Engineer: The residue that stands out at this site is an arginine on a target helix, with a tyrosine and a histidine near it. The target is a DUF1896 family protein from an unclassified Flavobacterium, and the binder is a 65-residue miniprotein. The two starting sequences are these.
Target: MNNNELSYYRLALLSFLKDNHPDLFSDGDFVSERVELAIATYADCRKDGFDHSQAEALANTNLFNGLQFSKYNTLKKIIWEEFEQEIDNDILTTDLLPQCDEIFSQYELTDEFSYTAEFDQLYKELTGSVLIWMENEF
Starting binder: MSELEEEFEQLEDEFMDELERSDDPGALHARYRERLLAVARTPEEEFMARGLIEILGVMAERAER

In silico complex, binder last:
Amino acid sequence: MNNNELSYYRLALLSFLKDNHPDLFSDGDFVSERVELAIATYADCRKDGFDHSQAEALANTNLFNGLQFSKYNTLKKIIWEEFEQEIDNDILTTDLLPQCDEIFSQYELTDEFSYTAEFDQLYKELTGSVLIWMENEF
Amino acid sequence: MSELEEEFEQLEDEFMDELERSDDPGALHARYRERLLAVARTPEEEFMARGLIEILGVMAERAER
Repeated sequence: MNNNELSYYRLALLSFLKDNHPDLFSDGDFVSERVELAIATYADCRKDGFDHSQAEALANTNLFNGLQFSKYNTLKKIIWEEFEQEIDNDILTTDLLPQCDEIFSQYELTDEFSYTAEFDQLYKELTGSVLIWMENEF
Repeated sequence: MSELEEEFEQLEDEFMDELERSDDPGALHARYRERLLAVARTPEEEFMARGLIEILGVMAERAER
């Protein structure tokens, strides 16, 4: 049991989630499912005749698929750029992230979302929401 | 490519070849687990070895199906 917690796919995923998706970092079922997917991807690739490098690349692609857009870092960046001078960004970001859930839910947050025009709209909505929240809570 | 990475890849290839002929994939996996850990000299190398050991374990489990 404890040996599976030390695999390099698991540690790579956890390191990424800690910085980019703290809510998923704590979701053990999500983490285990993704690690199992990555390992199965690698094994299937190798069985199909692909080399080590090809199998690892696809396994890493599947490990991180759909996770390149970070709600946490987006909100943290907004707080730092627009509101930084008043509060510790990590604490405020953590507190405000659930409050922004409705806004985020209105968009398809693909791995390419930061490069879309919809990102500009999301950024403005989040900035407005943070401002209102701060006026009501402070 | 480092000499360690080449050795890990060679052991993986040998495991896969033997797995095709194995009547006991679990025992085969246990043997290769010992071989991979024997190659690792540092905590970082042991971490890499354990990642590969886990992958071989999945291959062995699937061969038992």
What holds them together?

Analyst: First, a caution: the structures here, and every verdict on binding, come from a structure prediction model, not from a laboratory test. In the model, the binder's helices 1 and 3 do the work. On helix 1, Glu12 and Asp13 form salt bridges with the target's Arg46. Glu12 also hydrogen-bonds to the target's Tyr42 and His52, and Glu9 rests against His52. On helix 3, Phe47 lies over the target's Leu6 and Leu11, Val58 meets Ile39, and Arg62 pairs with Asp44.

Engineer: The first step is Met48Arg + Val58Tyr + Arg62Asp, all on helix 3. Does this variant enhance binding of the binder to the target?

Analyst: Yes, it is predicted to enhance binding, and it becomes the working design. Val58 touched only the target's Ile39, while Tyr58 covers Ile39, Ala40 and Ala43. Residue 62 trades a salt bridge with Asp44 for one with Lys47, and Arg48 finds no steady partner. Glu12 loses its hydrogen bond to His52. The larger tyrosine probably suits this nonpolar patch, but the three substitutions are not separated.

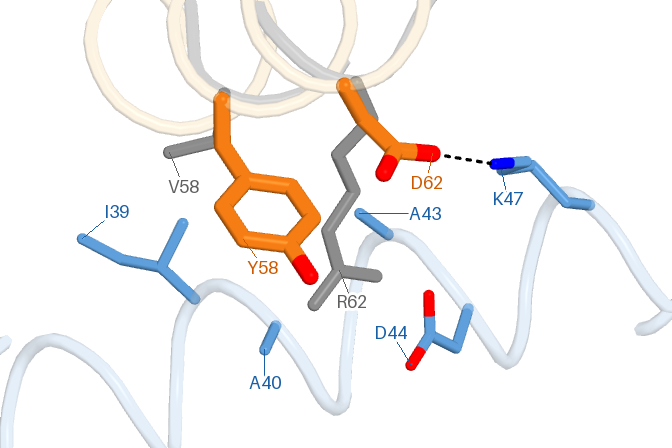
Val58Tyr and Arg62Asp near the target's Ile39, Ala40, Ala43, Asp44 and Lys47, with the old side chains gray, the new ones orange and the target's residues blue. Throughout, dashed lines are the polar contacts of just the one model drawn; the text counts only contacts that most of the models share.

Engineer: Next is Glu9Gly on helix 1. Describe its binding consequence.

Analyst: Decline, by the model's estimate. Glu9 rested against the target's His52, and Gly9 hardly reaches it. Glu12 picks up a hydrogen bond to His52, which does not make up the difference. Glycine has no side chain to cover the histidine, the likely reason. The working design stands.

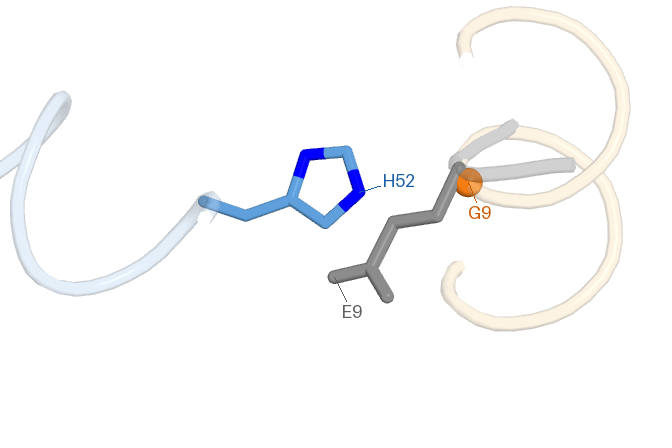
Glu9Gly beside the target's His52.

Engineer: The next step is Glu12Met + Glu54Arg + Ile55Tyr. True or false: this variant would outperform the working design in binding the target.

Analyst: False, it is predicted to underperform by a wide margin, and it is dropped. The model cannot place it reliably, so there are no new contacts to read. At stake were Glu12's salt bridge with the target's Arg46, Glu54's hydrogen bond to Ser7, and Ile55's packing against Tyr9 and Tyr42. Methionine has no charge to offer Arg46, which may contribute, though the blame cannot be divided.

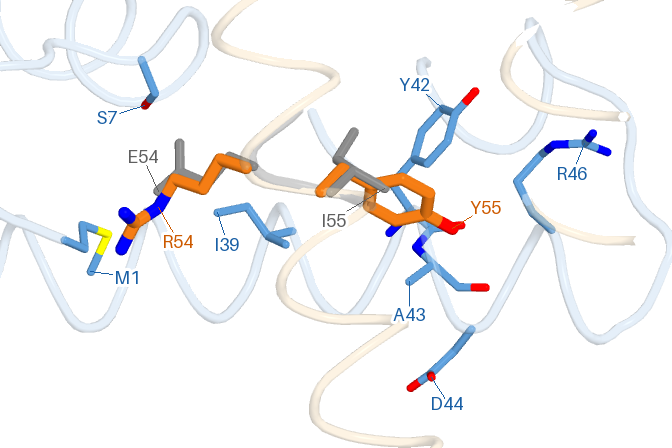
Glu54Arg and Ile55Tyr laid onto the earlier design's pose, near the target's Ser7, Ile39, Tyr42 and Arg46.

Engineer: Now Met16Leu on helix 1, with Phe47Arg + Tyr58Glu + Asp62Arg on helix 3. Does this variant enhance binding?

Analyst: No, it is expected to reduce binding severely, so the working design stays. Again no dependable placement emerges. Before the change, Met16 lay against the target's Arg46 and Lys47, Phe47 against Leu11, and Tyr58 against Ile39, Ala40 and Ala43, while Asp62 paired with Lys47. A charged Glu58 is probably a poor match for that nonpolar patch, but four substitutions moved at once.

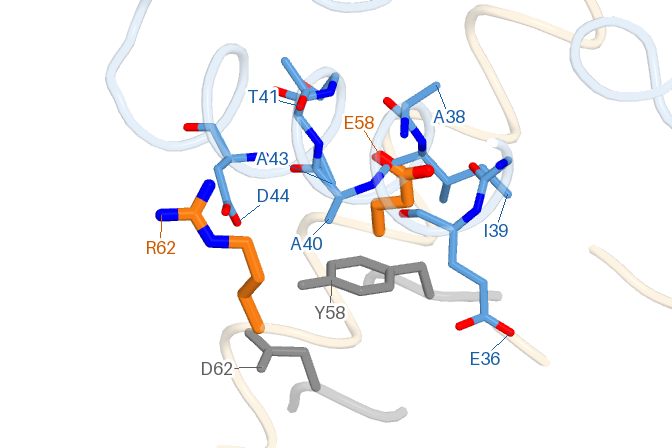
Tyr58Glu and Asp62Arg laid onto the earlier design's pose, near the target's Ile39, Ala40, Ala43 and Asp44.

Engineer: Then Asp13Glu + Arg50Glu + Glu54Gln. Describe the consequence.

Analyst: Decline, as predicted, and nothing carries forward. Glu13 keeps the salt bridge with the target's Arg46 but loses Asp13's hydrogen bond to His52. Gln54 still covers Ile39 but no longer hydrogen-bonds to Ser7. Residue 50 sits at the fringe, near Leu6, either way. The lost polar contacts may account for the result, with no way to say which matters more.

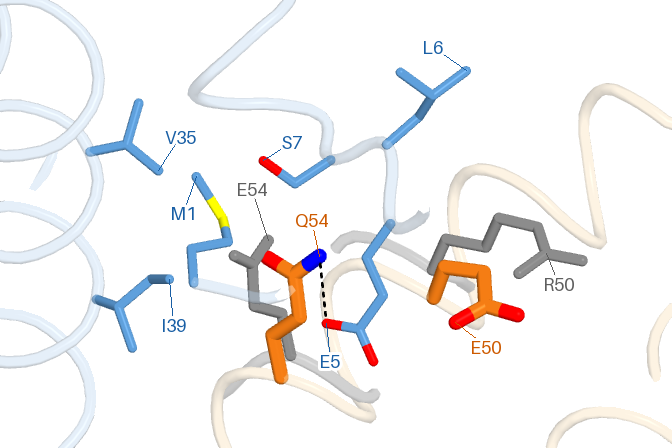
Glu54Gln and Arg50Glu near the target's Glu5, Leu6, Ser7 and Ile39.

Engineer: Next, three on helix 1: Glu6Pro + Glu9Ala + Glu12Gln. True or false: this variant would outperform the working design.

Analyst: False, it would underperform badly according to the prediction, and it is set aside. The model settles on no trustworthy arrangement. Glu6 had no steady target contact, Glu9 covered the target's His52, and Glu12 held Tyr42 and Arg46. Gln12 is close to glutamate in size but lacks the charge to pair with Arg46, a plausible part of the loss.

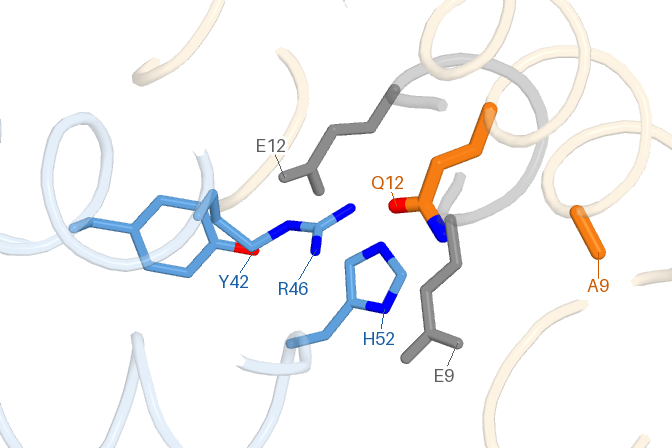
Glu12Gln and Glu9Ala laid onto the earlier design's pose, near the target's Tyr42, Arg46 and His52.

Engineer: A single substitution on helix 3 now, Phe47Met. Does it enhance binding?

Analyst: Yes, it is predicted to enhance binding, and it joins the working design. Phe47 lay against the target's Leu11, while Met47 reaches both Tyr8 and Leu11. Methionine is nonpolar and flexible, which probably helps it fit between the two. With nothing else altered, the gain belongs to this substitution.

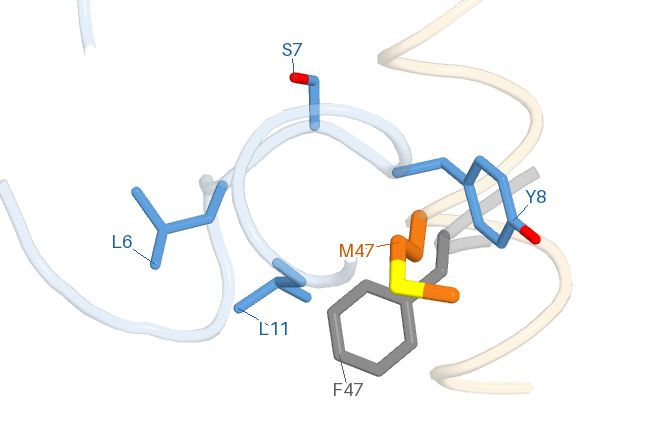
Phe47Met near the target's Leu6, Ser7, Tyr8 and Leu11.

Engineer: From that updated design, the step is Glu9Leu + Glu12Asp + Tyr58Phe. A verdict on the consequence?

Analyst: Decline, and a steep one in the model's view. The working design is unchanged. No firm complex is predicted, so only the old contacts can be described: Glu9 on the target's His52, Glu12 with Tyr42 and Arg46, Tyr58 over Ile39, Ala40 and Ala43. Asp12 keeps the negative charge on a shorter side chain, so it may fall short of Arg46, but the three effects stay tangled.

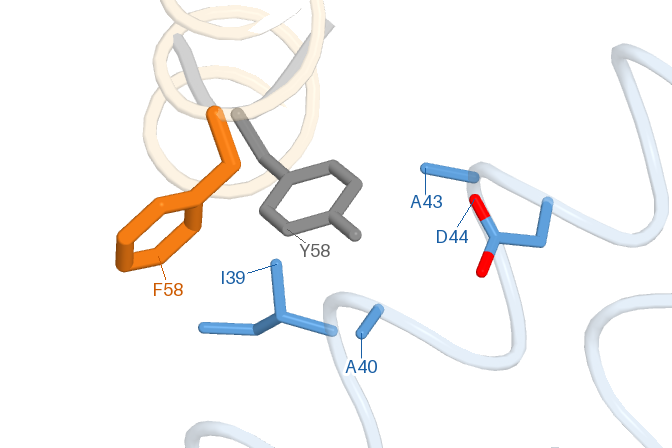
Tyr58Phe laid onto the earlier design's pose, near the target's Ile39, Ala40, Ala43 and Asp44.

Engineer: Next comes Glu12His + Ile55Tyr + Tyr58Ile. True or false: it would outperform the working design.

Analyst: False, it is predicted to fall far behind, and it goes no further. The binder shifts to another part of the target. His12 and Tyr55 now meet the target's Lys124, Tyr55 also meets Thr127, and Ile58 meets Leu131. All the original contacts of these three residues are gone. Histidine cannot supply glutamate's negative charge to Arg46, which may loosen the original placement.

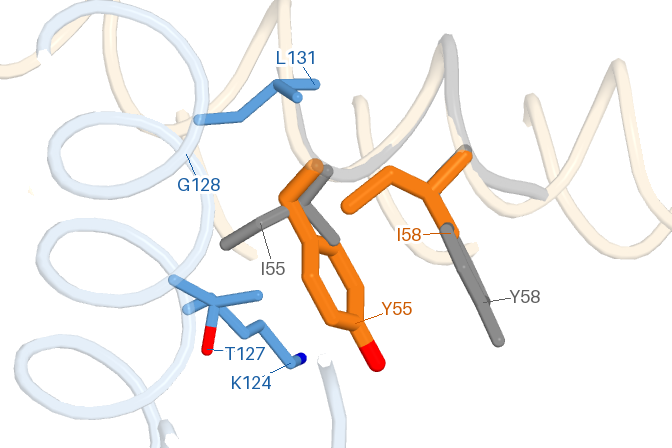
Ile55Tyr and Tyr58Ile near the target's Lys124, Thr127, Gly128 and Leu131, with the old binder laid onto the new pose.

Engineer: Then Met16Ile + Met47Leu + Tyr58Val. Does this variant enhance binding?

Analyst: No, it is predicted to reduce binding greatly, so the working design holds. The site is kept this time. Ile16 loses the target's Lys47, Leu47 exchanges Tyr8 for Leu6, and Val58 gives up Ala40. Glu54 loses its hydrogen bond to Ser7, whereas Glu12 gains contact with His52. Valine is smaller than tyrosine and probably covers the patch less well, though the trio cannot be untangled.

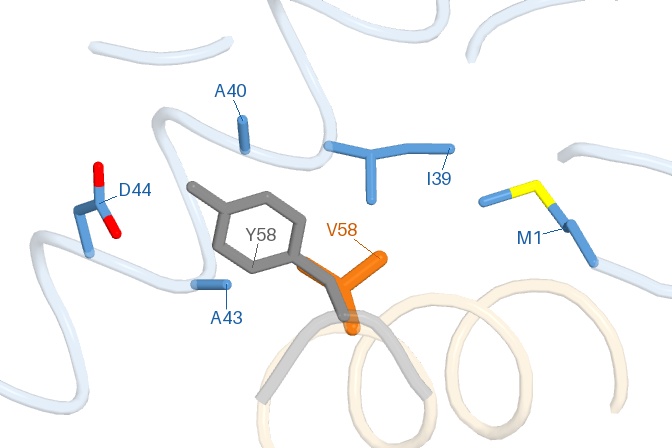
Tyr58Val near the target's Ile39, Ala40, Ala43 and Asp44.

Engineer: Now three on helix 3: Ile55Tyr + Met59Glu + Asp62Arg. One word?

Analyst: Decline, on the model's reckoning, and the variant is not kept. The binder relocates again. Tyr55 meets the target's Lys124 and Thr127, Arg62 pairs with Glu82, and Glu59 has no steady partner. Previously Ile55 packed against Tyr42 and Ala43, Met59 against Ala43, and Asp62 paired with Lys47. Tyrosine may be too bulky for the place isoleucine fills, but its companions changed too.

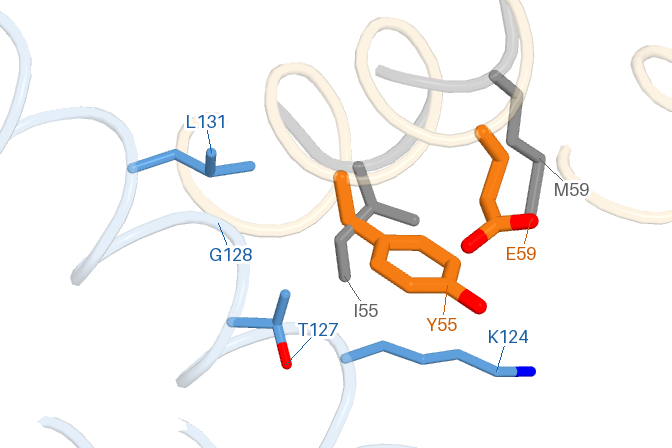
Ile55Tyr and Met59Glu near the target's Lys124, Thr127, Gly128 and Leu131, with the old binder laid onto the new pose.

Engineer: Glu9 comes up again, alone: Glu9Gln. True or false: it would outperform the working design.

Analyst: False, the two are predicted to tie, and the working design keeps Glu9. Both side chains rest against the target's His52. They are similar in size, which suggests that coverage matters here more than charge.

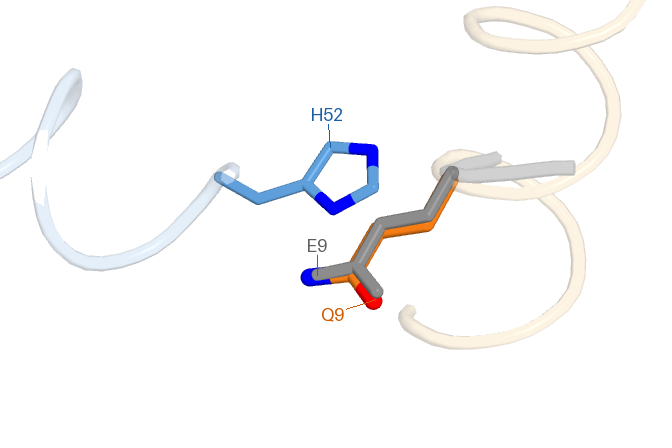
Glu9Gln beside the target's His52.

Engineer: Next is Leu4Val, near the start of helix 1. Does it enhance binding?

Analyst: No, it is predicted to reduce binding sharply, and it is dropped. Leu4 had no steady contact with the target, and the model gives the variant no reliable placement. The contacts therefore offer no explanation.

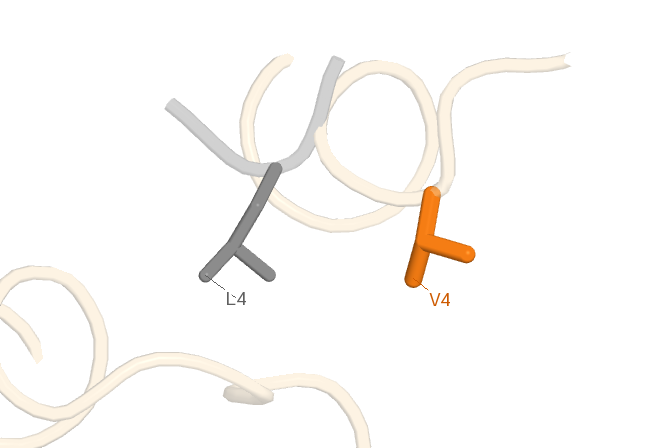
Leu4Val laid onto the earlier design's pose, with no target residue close enough to be drawn.

Engineer: Then Asp13Gln + Arg50Tyr + Asp62Tyr. One word?

Analyst: Decline, a large one by prediction, so the working design stays. Gln13 loses both the salt bridge with the target's Arg46 and the hydrogen bond to His52. Tyr62 lies against Lys47 without pairing with it, and Met16 lets go of Lys47. Tyr50 adds Asn4 to the existing contact with Glu5. Removing two negative charges beside basic residues is the likeliest cost, though shared among three substitutions.

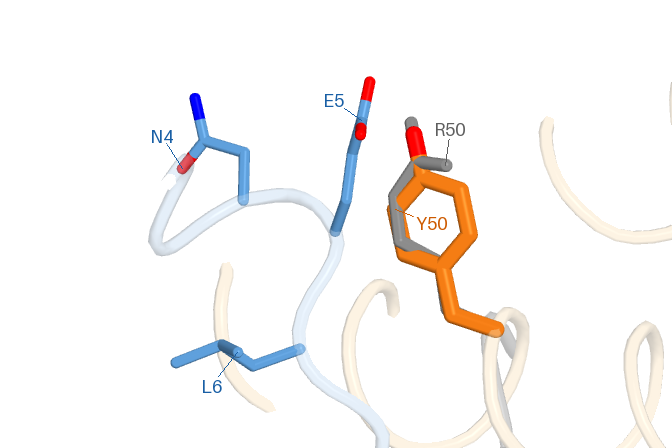
Arg50Tyr near the target's Asn4, Glu5 and Leu6.

Engineer: The next step is Leu4Val + Glu9Gln + Gln10Arg on helix 1, with Gly51Ala on helix 3. True or false: this variant would outperform the working design.

Analyst: True, it is predicted to outperform it, and all four substitutions carry forward. Ala51 now packs against the target's Tyr9, where Gly51 only skimmed Ser7 and Tyr8. Gln9 still covers His52, and residues 4 and 10 have no steady target contact before or after. Alanine's small nonpolar side chain may help, but it was not tested alone. Nor do the contacts explain why Val4 is tolerated here and not by itself.

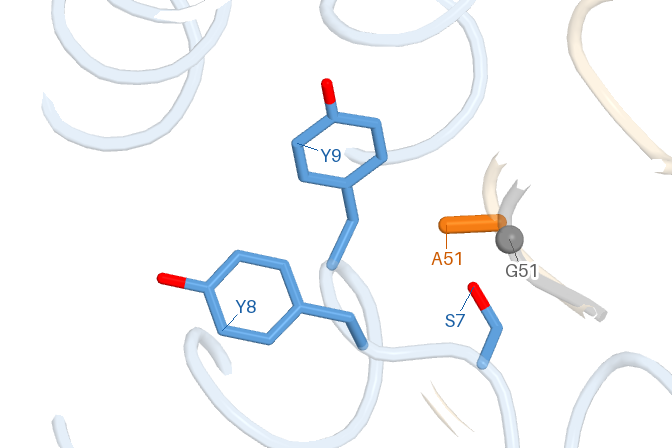
Gly51Ala near the target's Ser7, Tyr8 and Tyr9.

Engineer: From this new working design, Gln9Lys + Glu46Ile + Arg50Lys + Ile53Phe. Does it enhance binding?

Analyst: No, binding is predicted to drop heavily, and the variant is discarded. The binder moves elsewhere. Ile46 packs against the target's Phe50, Gln54 and Leu58, Phe53 also meets Phe50, and Lys50 pairs with Asp44 and Asp48. Lys9 has lost His52. The added nonpolar side chains at 46 and 53 may favor this other placement, though nothing isolates them.

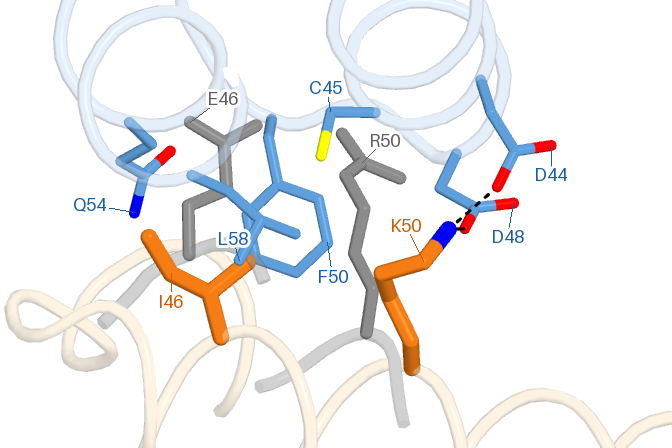
Arg50Lys and Glu46Ile near the target's Asp44, Cys45, Asp48, Phe50, Gln54 and Leu58, with the old binder laid onto the new pose.

Engineer: Now Glu54Asn alone, on helix 3. One word?

Analyst: None: the model predicts about equal binding, and the working design keeps Glu54. Asn54 still lies against the target's Ile39 but loses the hydrogen bond to Ser7, and Ala51 loses its contact with Tyr9. Asparagine is polar but shorter than glutamate, which may explain the lost hydrogen bond. That bond appears dispensable.

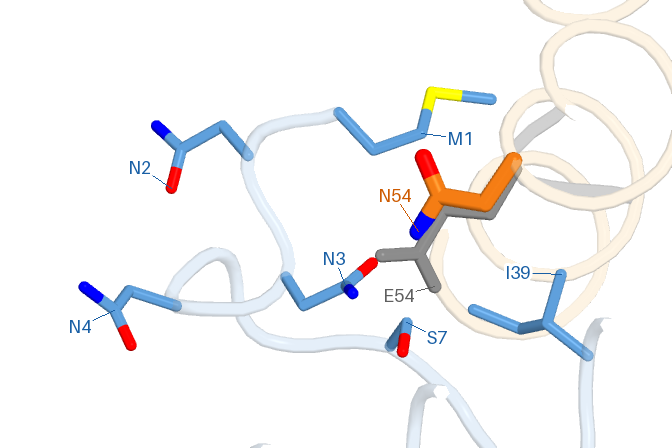
Glu54Asn near the target's Asn3, Asn4, Ser7 and Ile39.

Engineer: And Asp13Glu + Arg33Glu + Glu54Arg + Asp62Asn. True or false: it would outperform the working design.

Analyst: False, it is predicted to underperform, so the working design is retained. Glu13 keeps the target's Arg46 but loses the hydrogen bond to His52. Arg54 keeps Ile39 but not Ser7, and residue 33 on helix 2 has no steady target contact either way. Gln9 gains a hydrogen bond to His52. Asn62 lacks the charge to pair with Lys47, a probable but unisolated cost.

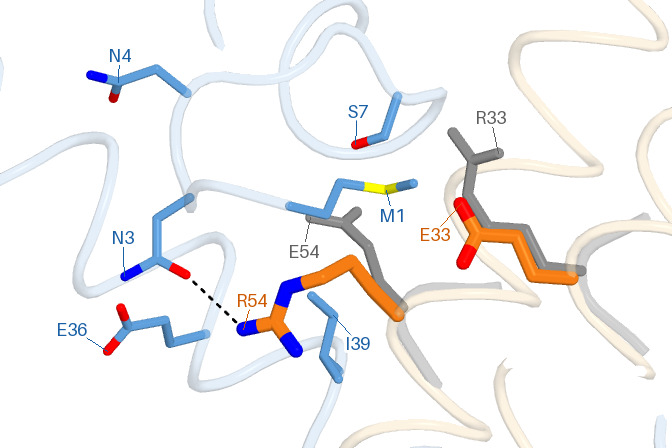
Glu54Arg and Arg33Glu near the target's Asn3, Asn4, Ser7, Glu36 and Ile39.

Engineer: Where does that leave the best design?

Analyst: It is the one built by Leu4Val + Glu9Gln + Gln10Arg + Gly51Ala on top of the earlier gains, and it is predicted to bind far better than the start.
Best design: MSEVEEEFQRLEDEFMDELERSDDPGALHARYRERLLAVARTPEEEMRARALIEILGYMAEDAER

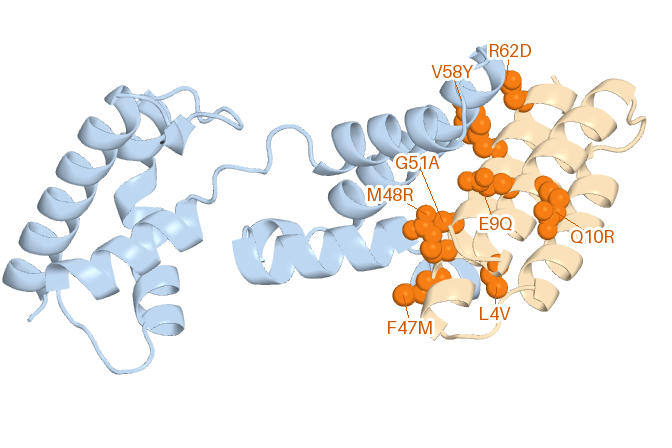
The whole final complex, target pale blue and binder pale orange, with the side chains that differ from the start as orange spheres.

Engineer: What does this target want from a binder?

Analyst: The predictions favor negative charge on helix 1 facing the target's Arg46. Glu12 and Asp13 supply it, and every variant that replaced either one fared worse, though always in company. Residue 9 should cover His52: glutamate and glutamine do equally well, and glycine alone is worse.

On helix 3, the predictions favor nonpolar side chains. Met47 over Tyr8 and Leu11 is the clearest case, since it beat phenylalanine on its own. Tyr58 over Ile39, Ala40 and Ala43 arrived with a gain, and each variant replacing it lost, again alongside other substitutions. Ile55 fits near Tyr42 and Ala43, and all three variants with tyrosine there did poorly. Ala51 is promising but untested alone.

At the end of that helix, Asp62 pairs with Lys47. Arginine, tyrosine and asparagine there all came with losses, but never alone. Residue 54 is more forgiving, since asparagine ties with glutamate.

What to avoid, then, is stripping the acids that face Arg46 and Lys47, putting charge on the Ile39 patch, or leaving His52 uncovered. Leu4 is a reminder that a residue with no target contact can still change the prediction for reasons the contacts do not show.